# Sequence variants of a minibinder against the 13 kDa ribonucleoprotein-associated protein

Our target is the eukaryotic 13 kDa ribonucleoprotein-associated protein, with this sequence: MSAPNPKAFPLADANLTNQILDLVQQAGQYKQLKKGANEATKTLNRGIAEFIVLTADTEPIEILLHLPLLCEDKNVPYVFVPSKTALGRACDVTRPVIACSVTTNEARELQSQIETIKRKIETLLI

Our starting design is a minibinder of 81 residues: DDEFDDDDLPDDDEDDQSPAGQIRYLRILRKFIVIILRRLGRKARRSGSRLARRILRRLIRLNREAIEFIDRVVAELEALQ

Folding the sequences together gives this model.
Amino acid sequence: MSAPNPKAFPLADANLTNQILDLVQQAGQYKQLKKGANEATKTLNRGIAEFIVLTADTEPIEILLHLPLLCEDKNVPYVFVPSKTALGRACDVTRPVIACSVTTNEARELQSQIETIKRKIETLLI
Amino acid sequence: DDEFDDDDLPDDDEDDQSPAGQIRYLRILRKFIVIILRRLGRKARRSGSRLARRILRRLIRLNREAIEFIDRVVAELEALQ
Repeated sequence: MSAPNPKAFPLADANLTNQILDLVQQAGQYKQLKKGANEATKTLNRGIAEFIVLTADTEPIEILLHLPLLCEDKNVPYVFVPSKTALGRACDVTRPVIACSVTTNEARELQSQIETIKRKIETLLI
Repeated sequence: DDEFDDDDLPDDDEDDQSPAGQIRYLRILRKFIVIILRRLGRKARRSGSRLARRILRRLIRLNREAIEFIDRVVAELEALQ
């Protein structure tokens, strides 16, 4: 098993990863999910991102590193999970997904779960 | 703020795995990184908390290194054409 990429910070542990992937799957069902690094970038620029999920096994990881920077600019939480294949499955696609964005929704059906995850992610950056 | 039209960002698209497609993607990404870095270089000096400034400076450094990496990869891909 290879060592985690140190540039993939912060990295969620196994328990938090499962919670994040479960919420991503629900966000897809509520149409609060944008899949892909470029779609995630668009949500940050447009101010609709609640939090960003990235993947630590993306090679080259350099294609993701603007997302943490933009998240800091926009005060949006971000977190790496270990596997792009697992994120792809959570996004309900058959290909890997290297990053995604959980977005706002006027109905706020998922808002309690989103806020819980955002707080957990923010603790990782301390 | 510097202008960036995110309508030019493609969907993440595995269909164009050719050297030409990868070069096109990397050049768009590079341009976007330069714009973000220009906007955020001053913010790292004015950020309120010591932790926030450290995180931001780290990310700025990593993205400058990412530009250099992108330039090397583009050069390698162009040599394959």

The site has two parts. Along the target's helix from Ala37 to Arg46 lies an acidic loop of the binder, whose Asp6 and Asp7 pair with target Arg46. Nearby, two binder helices cover a largely hydrophobic patch around the target's Leu65, His66, Leu69 and Leu70, bordered by its acidic Glu72 and Asp73.

All the structures and effects we will see come from a prediction model, and real binding may differ. Each round makes one or more mutations in the best design so far, which I call the template.

Round 1. In this model, changing aspartate 6 to histidine appears to leave the binder no better or worse at binding the target. Asp6, in the binder's loop, rests against target Lys42 and forms a salt bridge with target Arg46, whereas histidine finds no lasting partner. Binder Leu9 also loses its packing against Lys42. Perhaps the neighboring binder Asp7 supplies enough negative charge here. The starting design remains our template.

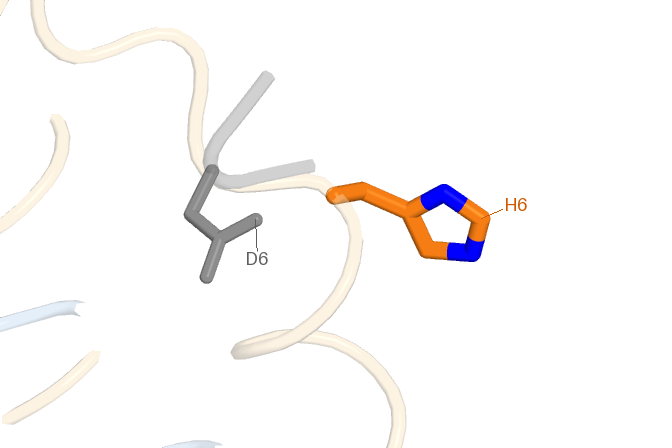
Aspartate 6 to histidine, with the old binder laid onto the new pose, the old side chain gray and the new one orange; target residues, blue in close-ups, are too distant to be drawn here. Dashes in these pictures mark polar contacts in a single prediction; the description keeps to bonds found in a majority of the models.

Round 2. Mutating lysine 43 to arginine, in the binder's first helix, likely leaves complex formation unaffected. Both side chains are positive, and both pair with target Asp73. The hydrogen bond to that residue's backbone disappears, while binder Asp13 gains a salt bridge with target Arg95. This looks like an even exchange, and we keep the lysine.

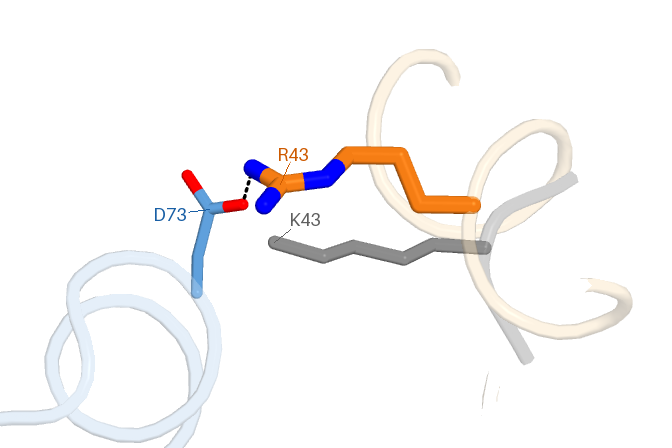
Lysine 43 to arginine, beside target Asp73.

Round 3. Taken on its own, aspartate 6 to glutamate appears to be binding-neutral. The longer acid preserves the contact with target Lys42 and the salt bridge with target Arg46, and now also lies along that arginine. Elsewhere, binder Phe32 slips away from target Thr41 and His66. The loop seems to accept either acid, and the template stays as it is.

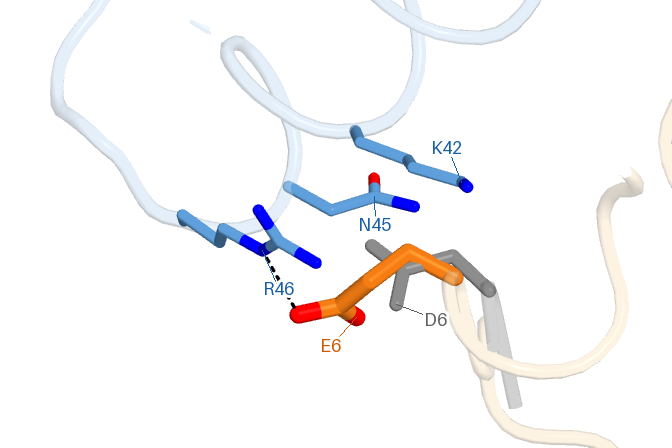
Aspartate 6 to glutamate, with target Lys42, Asn45 and Arg46.

Round 4. We now change proline 10 to leucine, aspartate 11 to histidine and arginine 39 to tyrosine. According to the structural model, this set decreases binding to the target. In the binder's loop, Leu10 still meets target Asn38 but lacks proline's backbone hydrogen bond, while His11 removes a negative charge from beside target Glu39. In the first helix, Tyr39 only grazes target Asp73, where arginine makes a salt bridge. Binder Asp6 and Leu9 lose contacts too, so a looser loop may outweigh the relief from repulsion. We cannot single out one mutation, and none is kept.

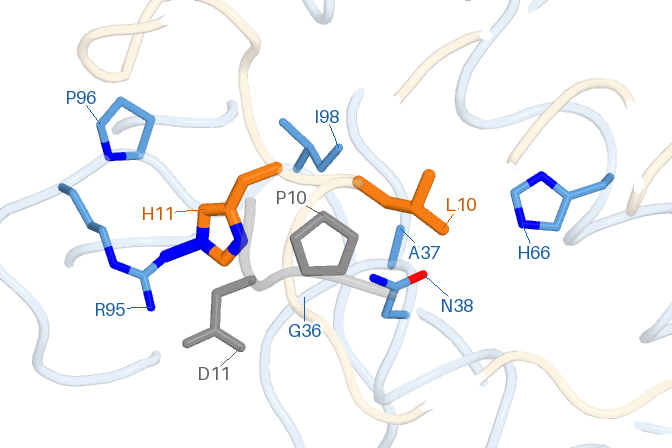
Proline 10 to leucine and aspartate 11 to histidine, with the old binder laid onto the new pose, near target residues including Gly36, Ala37 and Asn38.

Round 5. Changing glutamate 3 to aspartate appears to have no effect on predicted binding to the target. Near the beginning of the binder's loop, neither acid holds a stable contact, which probably explains the indifference. Binder Ile55 picks up a contact with target Leu125, but the template is unchanged.

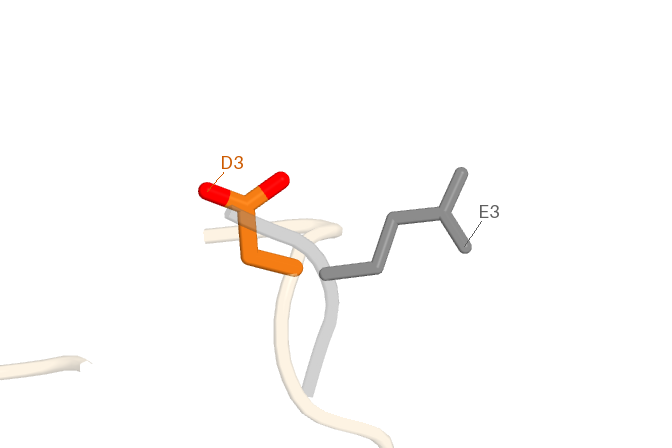
Glutamate 3 to aspartate, with no target residue near enough to draw.

Round 6. In this model, phenylalanine 32 to tryptophan, arginine 39 to tryptophan and arginine 58 to glutamine together appear to leave the binder far worse at binding the target. In the first helix, Phe32 nestles against target Thr41, His66 and Leu70, whereas the larger Trp32 merely brushes Thr41. Binder Trp39 trades the salt bridge with target Asp73 for glancing contacts, and binder Lys43 loses its hydrogen bond there. In the second helix, Gln58 gives up arginine's hydrogen bond to the backbone of target Pro6. Binder Asp6 does gain a hydrogen bond to target Asn45, but poorly fitting rings and lost positive charge plausibly count for more. We drop the whole set.

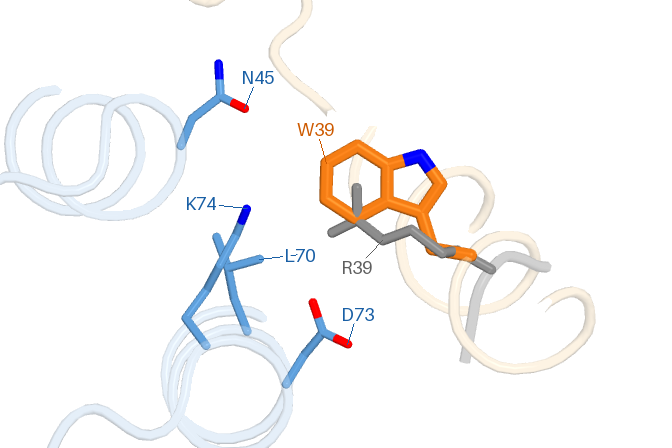
Arginine 39 to tryptophan, with target Asn45, Leu70, Asp73 and Lys74.

Round 7. Mutating leucine 40 to alanine likely favors complex formation. From the binder's first helix, leucine touches target Leu69 and Asp73, while alanine touches only Leu69. Binder Ile36 now reaches target His66 and Leu70, and binder Asp6 hydrogen-bonds to target Asn45, although the binder loses some Phe32 packing and the Lys43 salt bridge. One reading is that a smaller side chain lets the helix settle differently and takes a greasy group away from a charged one. Ala40 enters the template.

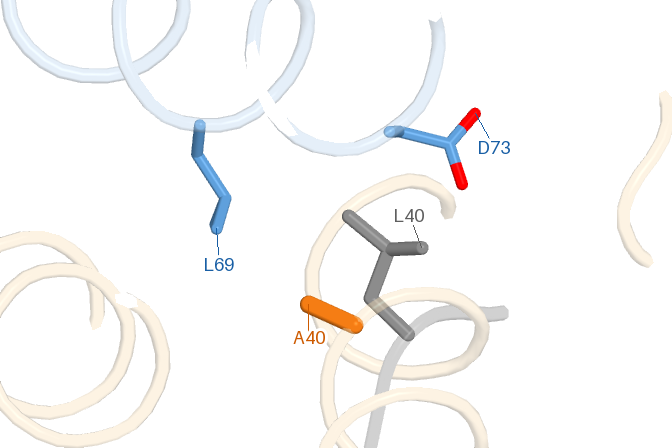
Leucine 40 to alanine, with target Leu69 and Asp73.

Round 8. Taken on its own, aspartate 15 to methionine appears to favor binding in the model. Asp15, in the binder's loop, has no regular partner on the target, and methionine only skims target Asn38. Removing a charge from such an acidic loop might help, but the contacts do not explain this result. Met15 joins Ala40 in the template.

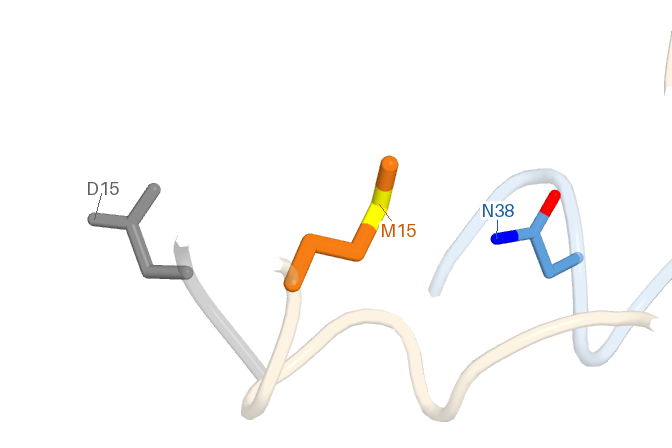
Aspartate 15 to methionine, near target Asn38.

Round 9. According to the structural model, changing isoleucine 55 to tyrosine decreases binding to the target. Ile55, in the binder's second helix, leans on target Glu72. Tyrosine reaches further, to target Phe9, Tyr78 and Leu125, and hydrogen-bonds to Tyr78 and the Phe9 backbone. Back in the loop, however, binder Asp12 loses contacts with target Asn38 and Glu39, and binder Asp13 loses its salt bridge with target Arg95. The local gain may come at the expense of the fit elsewhere. We keep Ile55.

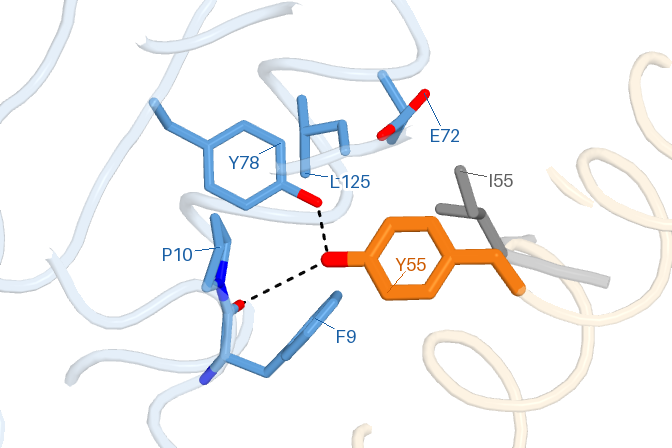
Isoleucine 55 to tyrosine, among target Phe9, Pro10, Glu72, Tyr78 and Leu125.

Round 10. Mutating leucine 37 to isoleucine appears to have no effect on modelled binding. At this first-helix position, either isomer makes only light contact with target Leu69, so the branching probably matters little. Binder Ile60 gains a contact with that leucine, while binder Asp13 parts from target Arg95. The template retains Leu37.

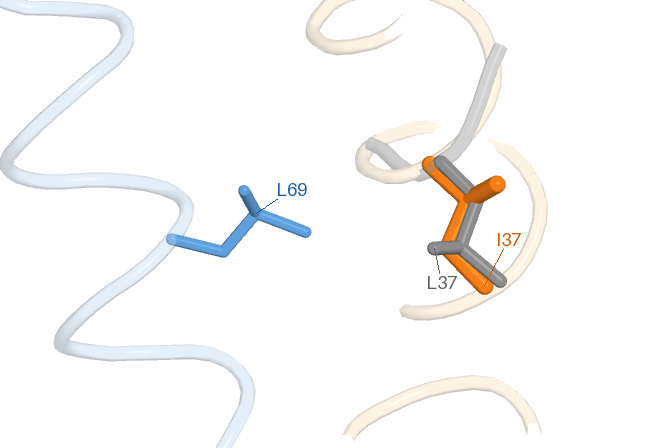
Leucine 37 to isoleucine, beside target Leu69.

Round 11. In this model, phenylalanine 32 to methionine appears to leave the binder no better or worse at binding. In the current template, Phe32 sits against target Thr41, His66 and Leu70, and methionine keeps Thr41 and His66. A flexible hydrophobic chain seems an adequate substitute for the ring, but the template keeps Phe32.

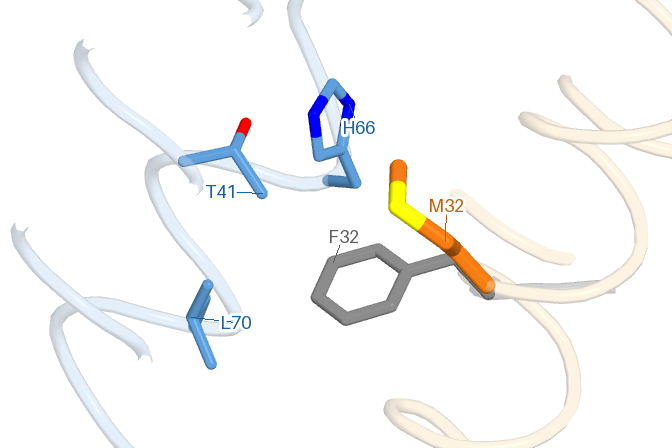
Phenylalanine 32 to methionine, with target Thr41, His66 and Leu70.

Round 12. Changing leucine 9 to phenylalanine likely leaves complex formation unaffected. Leu9, in the binder's loop, lies against target Asn38, Thr41 and Lys42. The ring packs only against Thr41, but the backbone hydrogen bond to Lys42 survives, and binder Asp6 adds packing against target Asn45. That may be enough to hold the loop in place. Leu9 stays.

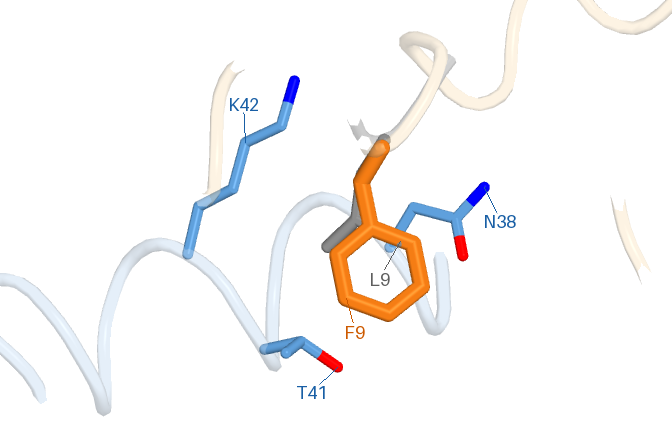
Leucine 9 to phenylalanine, with target Asn38, Thr41 and Lys42.

Round 13. Taken together, aspartate 6 to glutamine, leucine 9 to glutamine and leucine 51 to methionine appear to disfavor binding in the prediction. The binder's neutral Gln6 leaves target Lys42, Asn45 and Arg46 for Thr41, and its polar Gln9 retains only target Asn38. In the second helix, Met51 loses leucine's faint touch on target Leu125. Binder Asp7 also loses its salt bridge with Arg46, and binder Asp12 and Tyr25 lose hydrogen bonds. This suggests a dislodged loop, though the mutations are not tested separately. None carries forward.

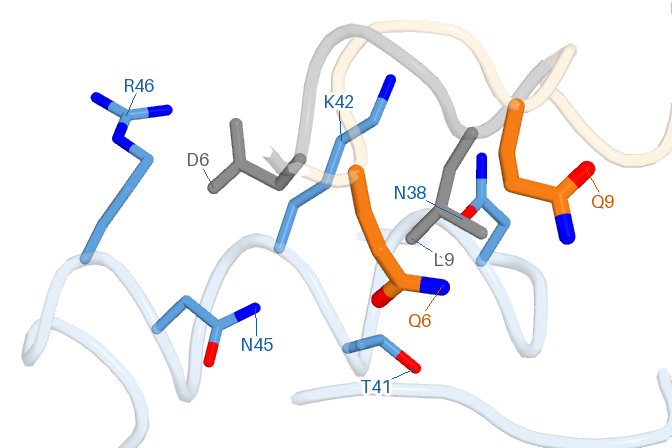
Aspartate 6 to glutamine and leucine 9 to glutamine, with target Asn38, Thr41, Lys42, Asn45 and Arg46.

Round 14. According to the structural model, combining arginine 39 to lysine, leucine 59 to methionine and glutamate 65 to aspartate decreases binding. Binder Lys39 loses the salt bridge with target Asp73 while staying near the like charge of target Lys74, and binder Lys43 loses its hydrogen bond to the Asp73 backbone. In the second helix, Met59 covers target Pro68 and Leu69 as leucine does, and Asp65 no longer grazes target Lys7. The losses around Asp73 are a plausible cause, but this round cannot prove it. The template stands.

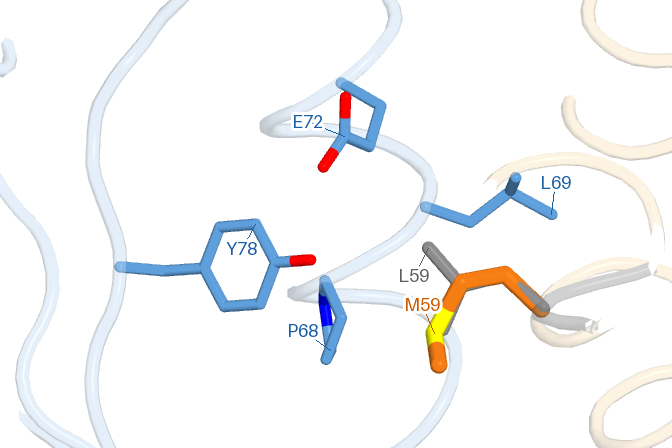
Leucine 59 to methionine, with target Pro68, Leu69, Glu72 and Tyr78.

Round 15. Changing aspartate 6 to glutamate, tyrosine 25 to arginine and leucine 62 to glutamine appears to impair predicted binding. Binder Glu6 keeps all of aspartate's partners, and Gln62, in the second helix, still meets target Lys7. The clearest loss is in the first helix, where Tyr25 both rests against and hydrogen-bonds to target Asn38, and arginine does neither. Since Glu6 alone is neutral in round 3, suspicion falls on the other mutations, especially Arg25. We keep none of them.

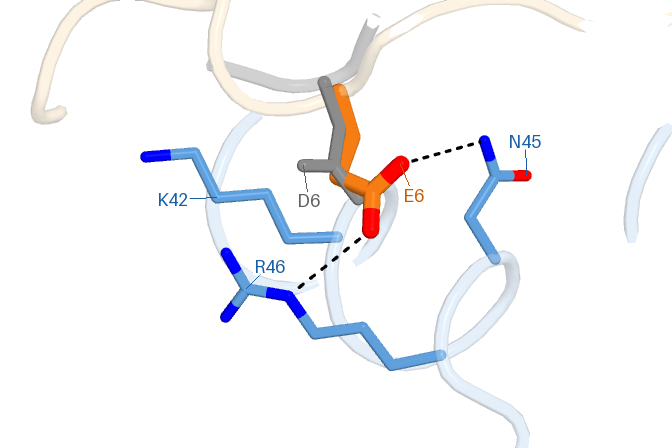
Aspartate 6 to glutamate, beside target Lys42, Asn45 and Arg46.

Round 16. In this model, aspartate 6 to glutamate, aspartate 8 to glutamate and isoleucine 36 to leucine appear to leave the binder better at binding the target. Binder Glu6 keeps its polar bonds and adds packing along target Asn45 and Arg46. Position 8 has no lasting contact before or after, and binder Leu36 covers target Leu69 and Leu70 as isoleucine does. Elsewhere, binder Phe4 engages target Asn45 and Leu70, and binder Ile33 meets target His66, while the binder's Leu9, Leu29 and Lys43 give up some contacts. The benefit may lie in this rearrangement, and no single mutation can claim it. All three enter the template.

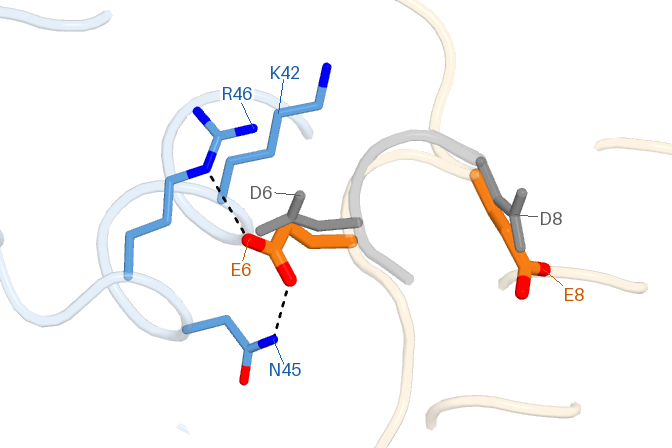
Aspartate 6 to glutamate and aspartate 8 to glutamate, with target Lys42, Asn45 and Arg46.

Round 17. Mutating lysine 43 to arginine in this template likely leaves complex formation unaffected. Both side chains hydrogen-bond to the backbone of target Glu72, and arginine exchanges target Asn75 for the backbone of target Asp73. As in round 2, either long, positive side chain seems to serve. Lys43 stays.

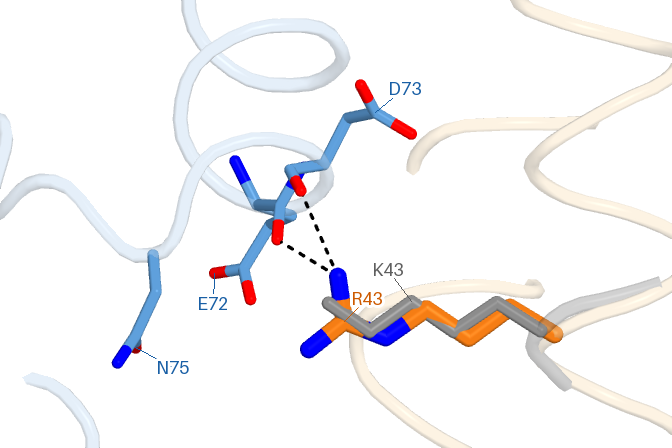
Lysine 43 to arginine, with target Glu72, Asp73 and Asn75.

The best design overall is the template from round 16, which carries Glu6, Glu8, Met15, Leu36 and Ala40. It is predicted to bind far better than the start, and its interface is modelled with confidence. Here is its sequence: DDEFDEDELPDDDEMDQSPAGQIRYLRILRKFIVILLRRAGRKARRSGSRLARRILRRLIRLNREAIEFIDRVVAELEALQ

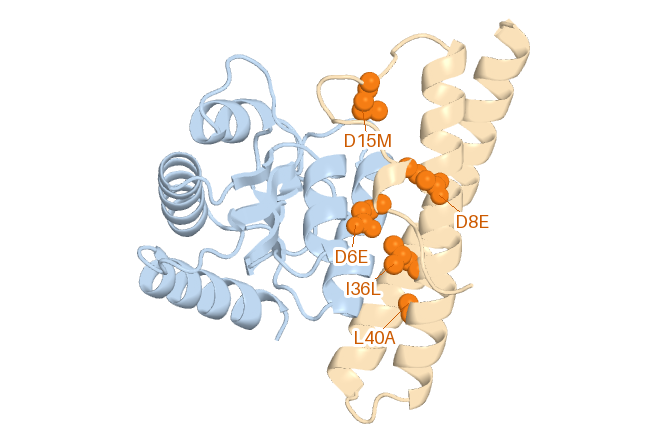
The whole final complex, with the target pale blue, the binder pale orange and the side chains that differ from the start as orange spheres.

So what does this target want? In the binder's loop, the predictions favor acids at positions 6 and 7 facing target Arg46, although position 6 alone tolerates histidine. They also favor a hydrophobic residue at 9, against target Thr41. In the best design, binder Pro10, Asp12 and Tyr25 hydrogen-bond around target Asn38, and binder Phe4 spans target Asn45 and Leu70. Methionine is preferred to aspartate at 15, for reasons that remain unclear.

On the binder's helices, the favored design presents hydrophobic side chains at 29, 33, 36 and 59 to the patch around target His66 and Leu69, with a small alanine at 40. Around them, binder Arg39 pairs with target Asp73, while binder Arg58, Asn63 and a lysine or arginine at 43 hydrogen-bond to the target's backbone.

The predictions argue against tyrosine at binder position 55, despite its extra contacts. With less certainty, because these mutations come in groups, they also argue against tryptophan at 32, glutamine at 9, and replacing the binder's Pro10, Tyr25, Arg39 or Arg58.